Designing a nanobody against truncated RcsB

The target is a truncated form of RcsB from Enterobacteriaceae.

Target sequence: MNNMNVIIADDHPIVLFGIRKSLEQIEWVNVVGEFEDSTALINNLPKLDAHVLITDLSMPGDKYGDGITLIKYIKRHFPSLSIIVLTEPPRKSWRLNSLRKR

Starting nanobody, numbered sequentially along the chain: EVQLVESGGGLVQAGGSLRLSCAASGFTFSLSIMTWYRQAPGKEREWVAAILVNGNTFYADSVKGRFTISRDNSKNTVYLQMNSLKPEDTAVYYCNVLAFFRGAGLTPYWGQGTQVTVSS

Computed backbone of the complex, before any changes:
Amino acid sequence: MNNMNVIIADDHPIVLFGIRKSLEQIEWVNVVGEFEDSTALINNLPKLDAHVLITDLSMPGDKYGDGITLIKYIKRHFPSLSIIVLTEPPRKSWRLNSLRKR
Amino acid sequence: EVQLVESGGGLVQAGGSLRLSCAASGFTFSLSIMTWYRQAPGKEREWVAAILVNGNTFYADSVKGRFTISRDNSKNTVYLQMNSLKPEDTAVYYCNVLAFFRGAGLTPYWGQGTQVTVSS
Repeated sequence: MNNMNVIIADDHPIVLFGIRKSLEQIEWVNVVGEFEDSTALINNLPKLDAHVLITDLSMPGDKYGDGITLIKYIKRHFPSLSIIVLTEPPRKSWRLNSLRKR
Repeated sequence: EVQLVESGGGLVQAGGSLRLSCAASGFTFSLSIMTWYRQAPGKEREWVAAILVNGNTFYADSVKGRFTISRDNSKNTVYLQMNSLKPEDTAVYYCNVLAFFRGAGLTPYWGQGTQVTVSS
């Protein structure tokens, strides 16, 4: 069986832990990397056979930045990687539940 | 709110085919991973297939080669084409999307399901 390989990225270790624990309950999913900054993420992407990146928009990483700039860089250099942007839980005034495009 | 509505189930003879549909709303469908699960009587819900944003697909071994997952982003719909059906495929089939929240982690959203019955 060829499982879905997932990378998670967020500058808060508690968020990484929570997402990883949730993904560990899914038998067809493998977590193959966790990163707290965009430089570490980008430098390791070529070494990982990943299908999906689940990422926060805001994190440190002077070389590659964050936010939309980082997402555009990843799409250009790793076009086979699907990107899911972490959002805040729903509130009455706003809600994000998948990748946002600017 | 997230809504997923499965359709296309029914009664079919072994060796036959069915195409399931799942109409989706309340989230950005074109940016989401869509999956199918199934649950046979007396058994736990099991994963069947997944399709990524970029069109890559993944299948459980029990359905590989017989089932095809696809998506139409213009219709906010995911499909499951089921060929060479066996009595073991008899189950309620569920469409599912996973939402990823920083504070709440992973939240699955499920449809109501559609019954598939394969007679011998």

All structures and binding effects described here come from computation, not measurement.

What happens when the binder's CDR1 takes the edit I33Y?

Result: The modelled interface deteriorates sharply. The isoleucine lies against the target's M4, V52 and I84, whereas the tyrosine candidate finds no reliable binding arrangement. This hydrophobic patch probably suits a compact aliphatic group better than a large ring with a polar tip.

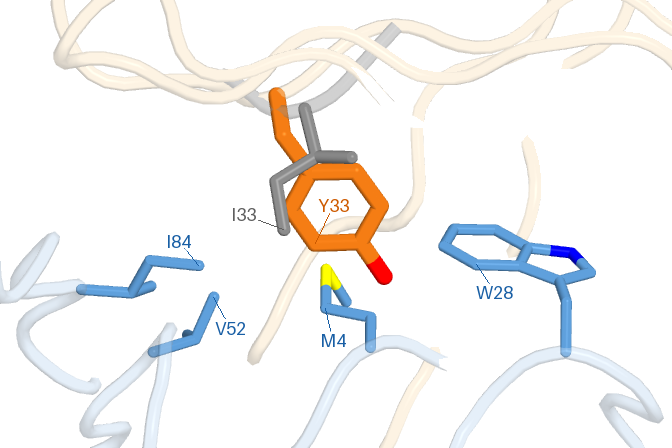
I33Y beside target M4, W28, V52 and I84, with the old side chain gray, the new one orange and target residues blue. The close-ups each come from a single predicted structure, whose polar contacts are dashed; the text follows the consensus of the predictions, so the two can differ.

Would a tyrosine in CDR3, A99Y, make a difference?

Result: The edit is predicted to be harmless but no help. Neither side chain holds a lasting contact with the target. The binder's F100 and L106 pick up target L23 and I26, respectively, but the starting design remains the running best.

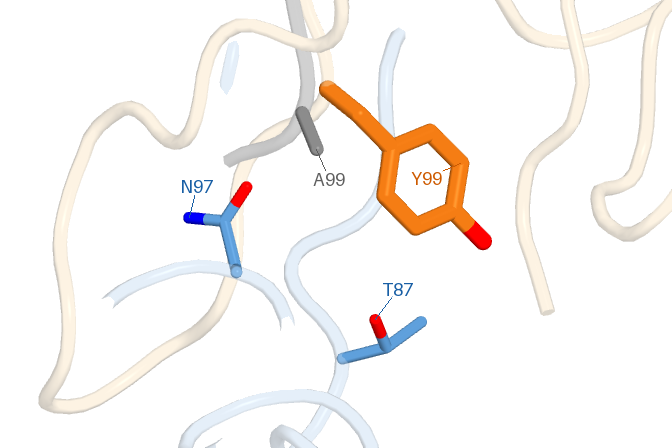
A99Y with target T87 and N97.

How does the binder respond to L52V together with R102H?

Result: It performs about equally in silico, so neither edit is kept. Valine still meets the target's V52 and trades M4 for S82. Histidine gives up the arginine's salt bridges to target D10, D56 and E88, but hydrogen-bonds to D56 and preserves the backbone pairing with T87. Those salt bridges appear dispensable, at least in this combination.

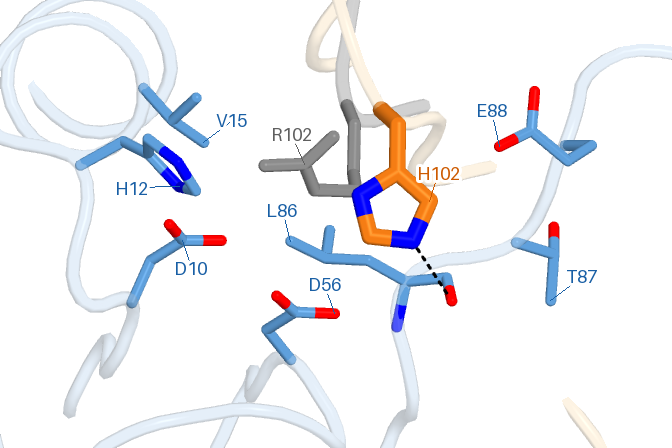
R102H among target D10, H12, D56, L86, T87 and E88.

And if a CDR3 ring gives way to leucine, in F101L?

Result: The calculation has no real preference, and phenylalanine stays. The ring rests on the target's P89 and P90, while leucine leans on T87 instead. One packing contact may simply substitute for the other.

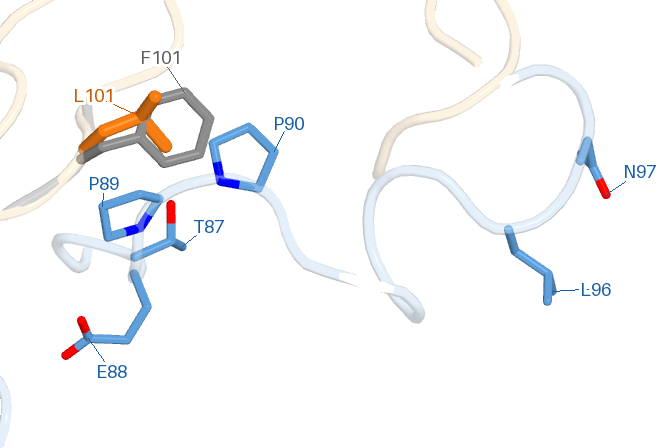
F101L near target T87, E88, P89 and P90.

What about combining N56R with F101Y?

Result: The modelled interaction gets stronger, making this the running best. In CDR2, an asparagine with no stable partner becomes an arginine that lies against target H51 and hydrogen-bonds to it. Tyrosine keeps both target prolines and adds E88, although the binder's R102 loses its salt bridge to that glutamate. Either edit, or both, could supply the gain.

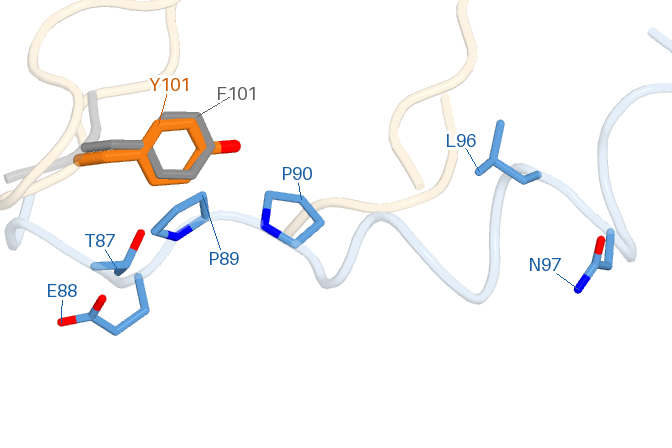
F101Y near target T87, E88, P89 and P90.

How does L52Y fare in CDR2?

Result: It is strongly disfavored by the calculation. The leucine now nestles among the target's H51, V52 and S82; with tyrosine, no convincing complex emerges. Since the smaller valine was tolerated in an earlier pair, limited room is a plausible explanation.

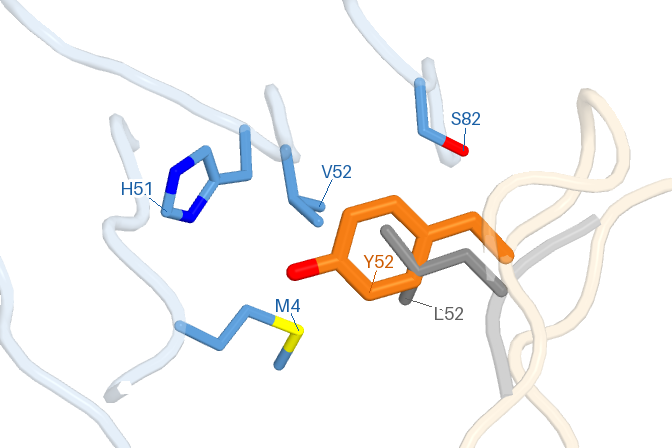
L52Y beside target M4, H51, V52 and S82.

Suppose we try L52R along with Y101V?

Result: This candidate underperforms badly in silico and cannot be placed on the target with confidence. Arginine brings length and charge to the leucine's largely nonpolar seat, and valine removes the ring that covers target E88, P89 and P90. Both are possible costs, which this pair cannot separate.

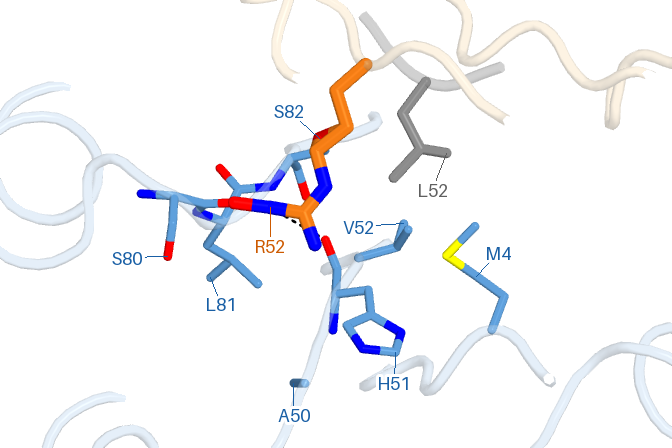
L52R beside target M4, H51, V52 and S82.

What follows from A50K, Y101D and R102P together?

Result: The trio is predicted to be very harmful, leaving no dependable pose. Lysine replaces a small side chain lying against target W28, and aspartate puts negative charge near target E88. Proline lacks both the arginine's charge and a backbone NH to offer the target's T87. Any of these might upset binding.

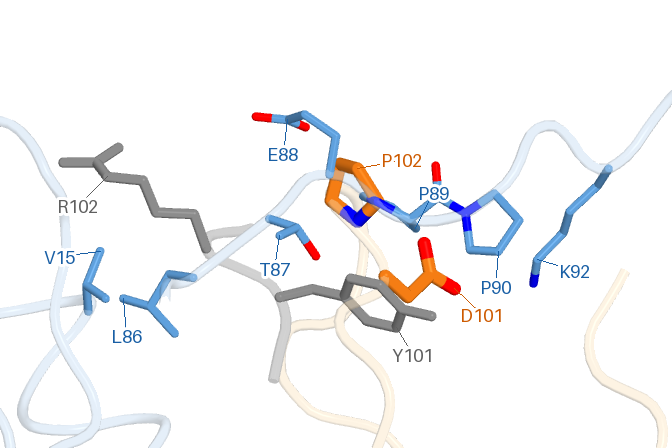
R102P and Y101D laid onto the earlier design's pose, with target L86, T87, E88, P89 and P90.

Do L31V and R56I change the picture?

Result: The modelled interaction is essentially unchanged, and the running best stands. Binder residue 31 only grazes target I84, whether leucine or valine. Isoleucine at 56 drops the contacts with target H51 and merely brushes S80, while the binder's L106 gains target L23. The arginine's hydrogen bond therefore seems not to be essential.

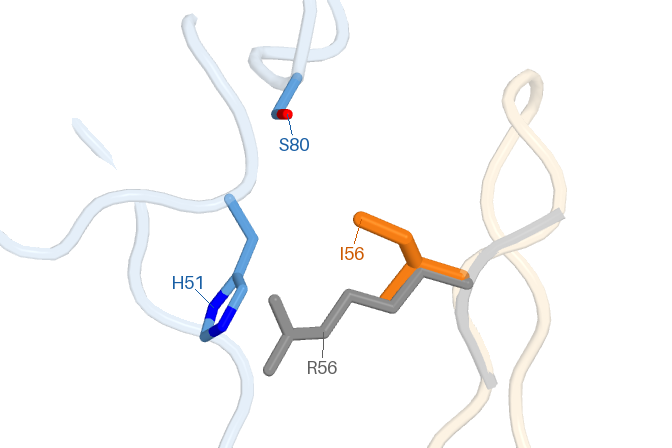
R56I with target H51 and S80.

What does Y101T do on its own?

Result: The modelled interaction gets weaker. Tyrosine spans the target's E88, P89 and P90, but threonine reaches only P89. Given that leucine could stand in for phenylalanine earlier, the likely need is for enough nonpolar surface, which need not be aromatic.

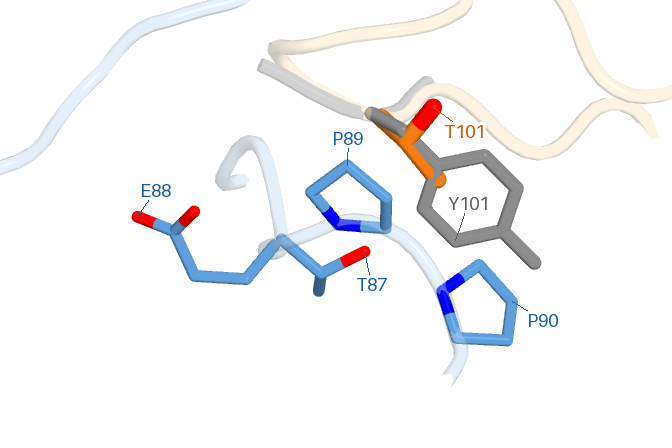
Y101T near target T87, E88, P89 and P90.

Now to CDR1: what is the effect of T35F?

Result: The calculation disfavors it heavily. Phenylalanine touches target W28 just as threonine does, but the binder's Y37 loses its hydrogen bond to W28, I33 loses target M4, and F100 loses target L23. New contacts, including a salt bridge from R102 to target D11, do not compensate. The ring probably crowds a closely fitted site.

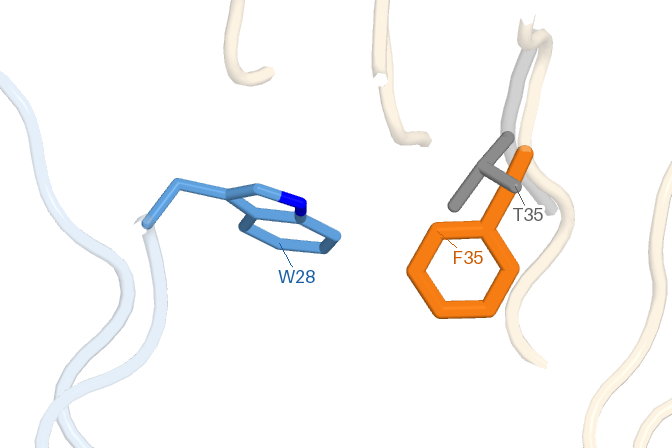
T35F beside target W28.

Where does CDR2 stand after N54R and Y59L?

Result: The modelled interface deteriorates greatly. The asparagine hydrogen-bonds to the target backbone at S80, and the longer arginine bonds to that of P79 instead. Binder residue 59 has no persistent target contact in either form. The contacts do not explain so large a loss.

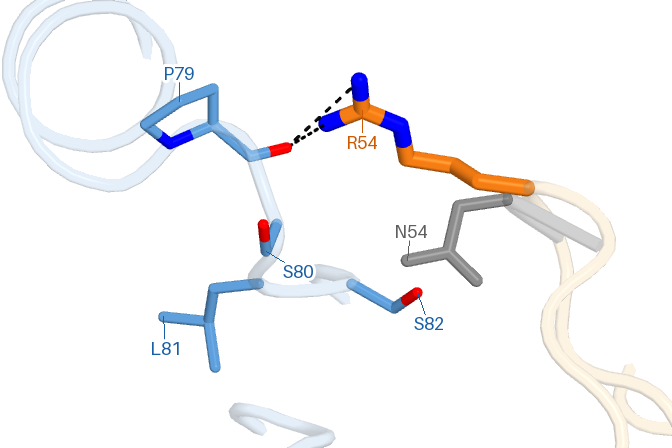
N54R with target P79, S80, L81 and S82.

What if CDR3 receives F100M, R102Y and L106N?

Result: The candidate underperforms by a wide margin in silico, and the binder shifts position. Methionine only skims target I84, where phenylalanine engaged L23, I54 and I84. Tyrosine loses the salt bridges to target D10 and D56, and asparagine lets go of S22. Both backbone links to target T87 vanish, suggesting that the loop has lost its anchoring.

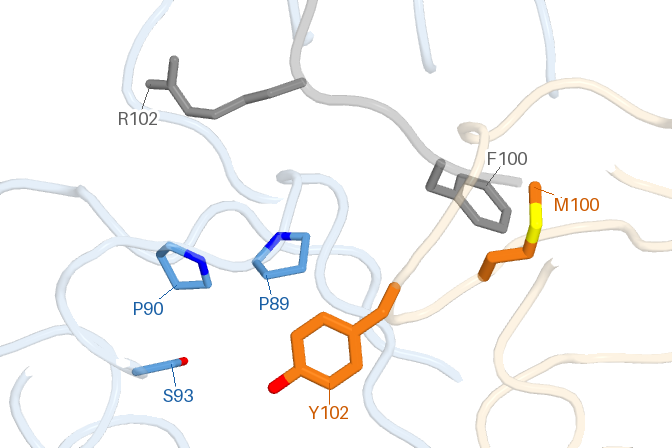
R102Y and F100M, with the old binder laid onto the new pose, near target P89, P90 and S93.

How do T35D and G105L work as a pair?

Result: They are predicted to be highly harmful. Aspartate still meets target W28, and leucine rests on target I26 where glycine only brushed I19. However, the binder settles differently, and its R102 stops packing against target D56. A charge beside tryptophan or the loss of a flexible glycine could be responsible.

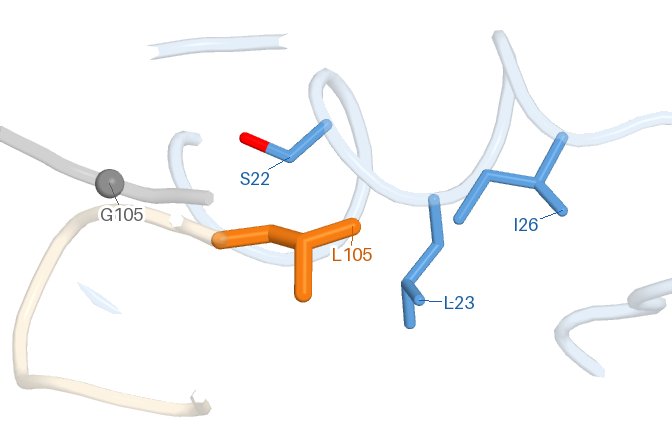
G105L, with the old binder laid onto the new pose, near target S22, L23 and I26.

What comes of a proline in CDR2, V53P?

Result: The edit is predicted to be helpful and joins the running best. Both residues make only glancing contact with target S82, and the binder's F100 actually loses target L23, so the contacts do not account for the gain. Proline restricts the backbone and may hold the loop in a suitable shape.

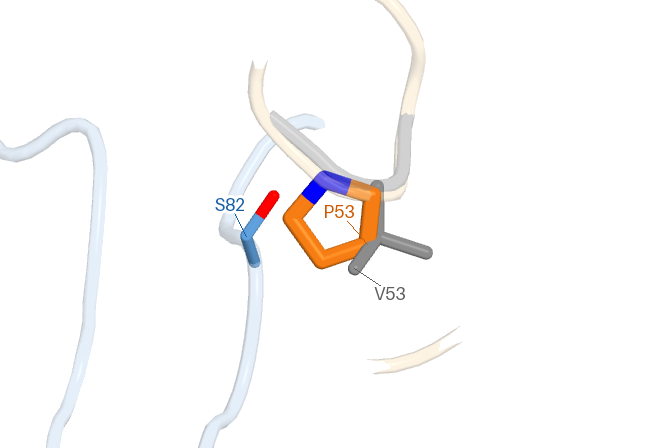
V53P beside target S82.

What do we get from L31P with L106T?

Result: The pair is predicted to be neutral and is not carried forward. Proline, like leucine, hardly reaches target I84. At binder position 106, packing against the target helix at S22 and L23 gives way to hydrogen bonds with S22, which may be a roughly even exchange.

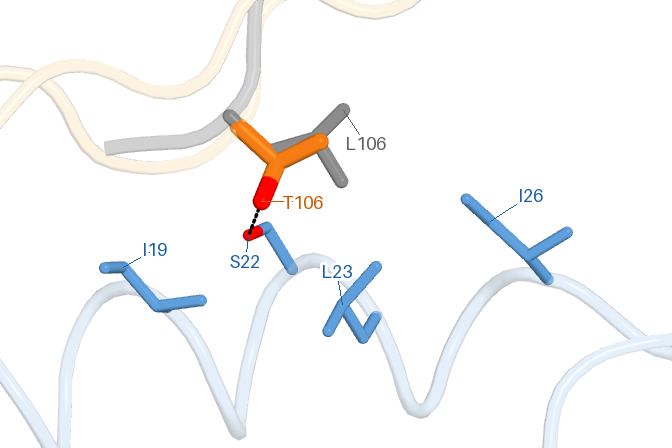
L106T with target I19, S22, L23 and I26.

How about two conservative edits, R56K and F58Y?

Result: The modelled interaction weakens. Lysine still lies against target H51 but loses the hydrogen bond. Tyrosine makes its own bond to H51 and retains the contacts with target N3 and M4, while the binder's L52 loses H51. Because isoleucine at 56 was tolerated in another pair, the missing arginine bond alone is a doubtful explanation.

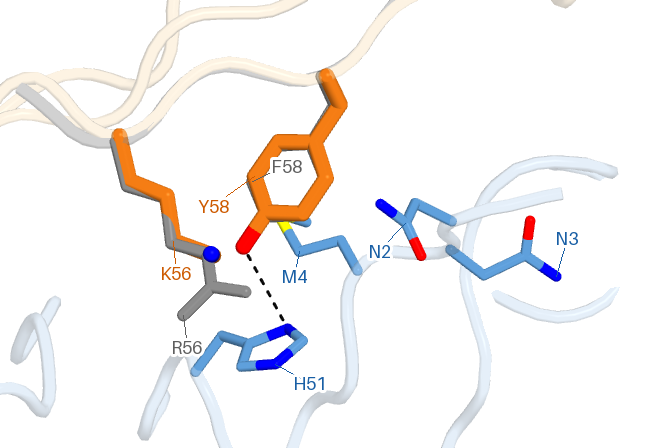
F58Y and R56K with target N2, N3, M4 and H51.

What happens in CDR3 with L98M, G103S and P108Q?

Result: The modelled interface improves, and all three edits enter the running best. Methionine keeps the leucine's contact with target W28. Serine hydrogen-bonds to target E88 and glutamine lightly touches I26, where neither predecessor had a regular partner. The binder's F100 also regains target L23. The serine bond is an appealing explanation, but no candidate isolates it.

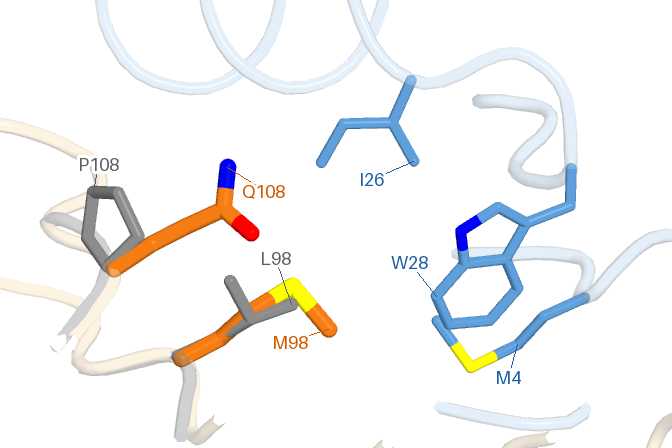
L98M and P108Q with target M4, I26 and W28.

And how do R56Y, F100H and S103L compare?

Result: They are disfavored by the calculation and are not kept. Tyrosine touches target H51 without a hydrogen bond, and leucine cannot reproduce the serine's bond to target E88. The more polar histidine retains target I54, I84 and the T87 backbone pairing but loses L23. Each edit sheds a contact, so the cost may be shared.

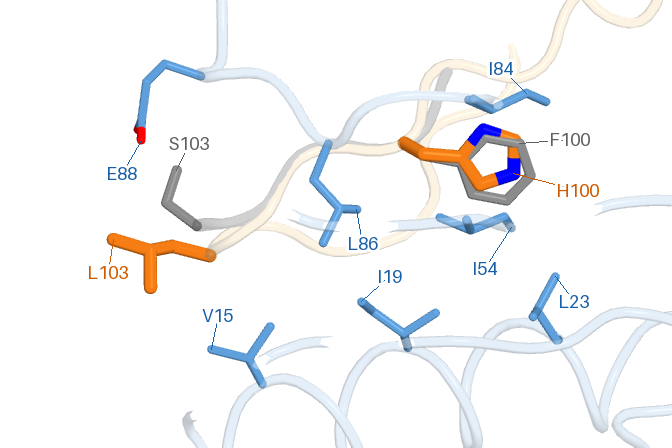
F100H and S103L among target L23, I54, I84, L86 and E88.

The best design overall carries V53P, N56R, L98M, F101Y, G103S and P108Q. It far outperforms the start in silico, and its interface is predicted with confidence.

Its sequence: EVQLVESGGGLVQAGGSLRLSCAASGFTFSLSIMTWYRQAPGKEREWVAAILPNGRTFYADSVKGRFTISRDNSKNTVYLQMNSLKPEDTAVYYCNVMAFYRSAGLTQYWGQGTQVTVSS

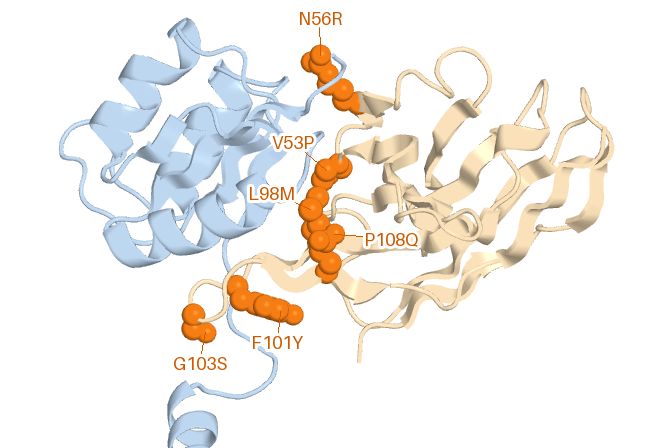
The whole final complex, target pale blue and binder pale orange, with side chains that differ from the start as orange spheres.

So what does this target want? The predictions favor compact aliphatic side chains at binder positions 33 and 52, against the target's M4 and V52, with F58 alongside. Around target W28, they favor small residues at binder positions 35 and 50, nonpolar packing from W47 and M98, and a hydrogen bond from Y37.

In CDR3, the favored binder places F100 on the target's L23, I54 and I84, and pairs the backbone of residues 100 and 102 with target T87. It needs a sizeable side chain at 101, beside target P89, and a polar partner at 102 for the acidic cluster of D10, D11 and D56. Arginine fills that role, though histidine was tolerated in a pair. Proline at binder position 53 helps by itself in the models, whereas R56 and S103 arrived only in combinations.

The predictions argue against large rings at binder positions 33, 35 and 52, and against shrinking 101 to threonine. Less certainly, they warn against charges at 35, 50 and 52, and against CDR3 edits that break the backbone pairing with target T87.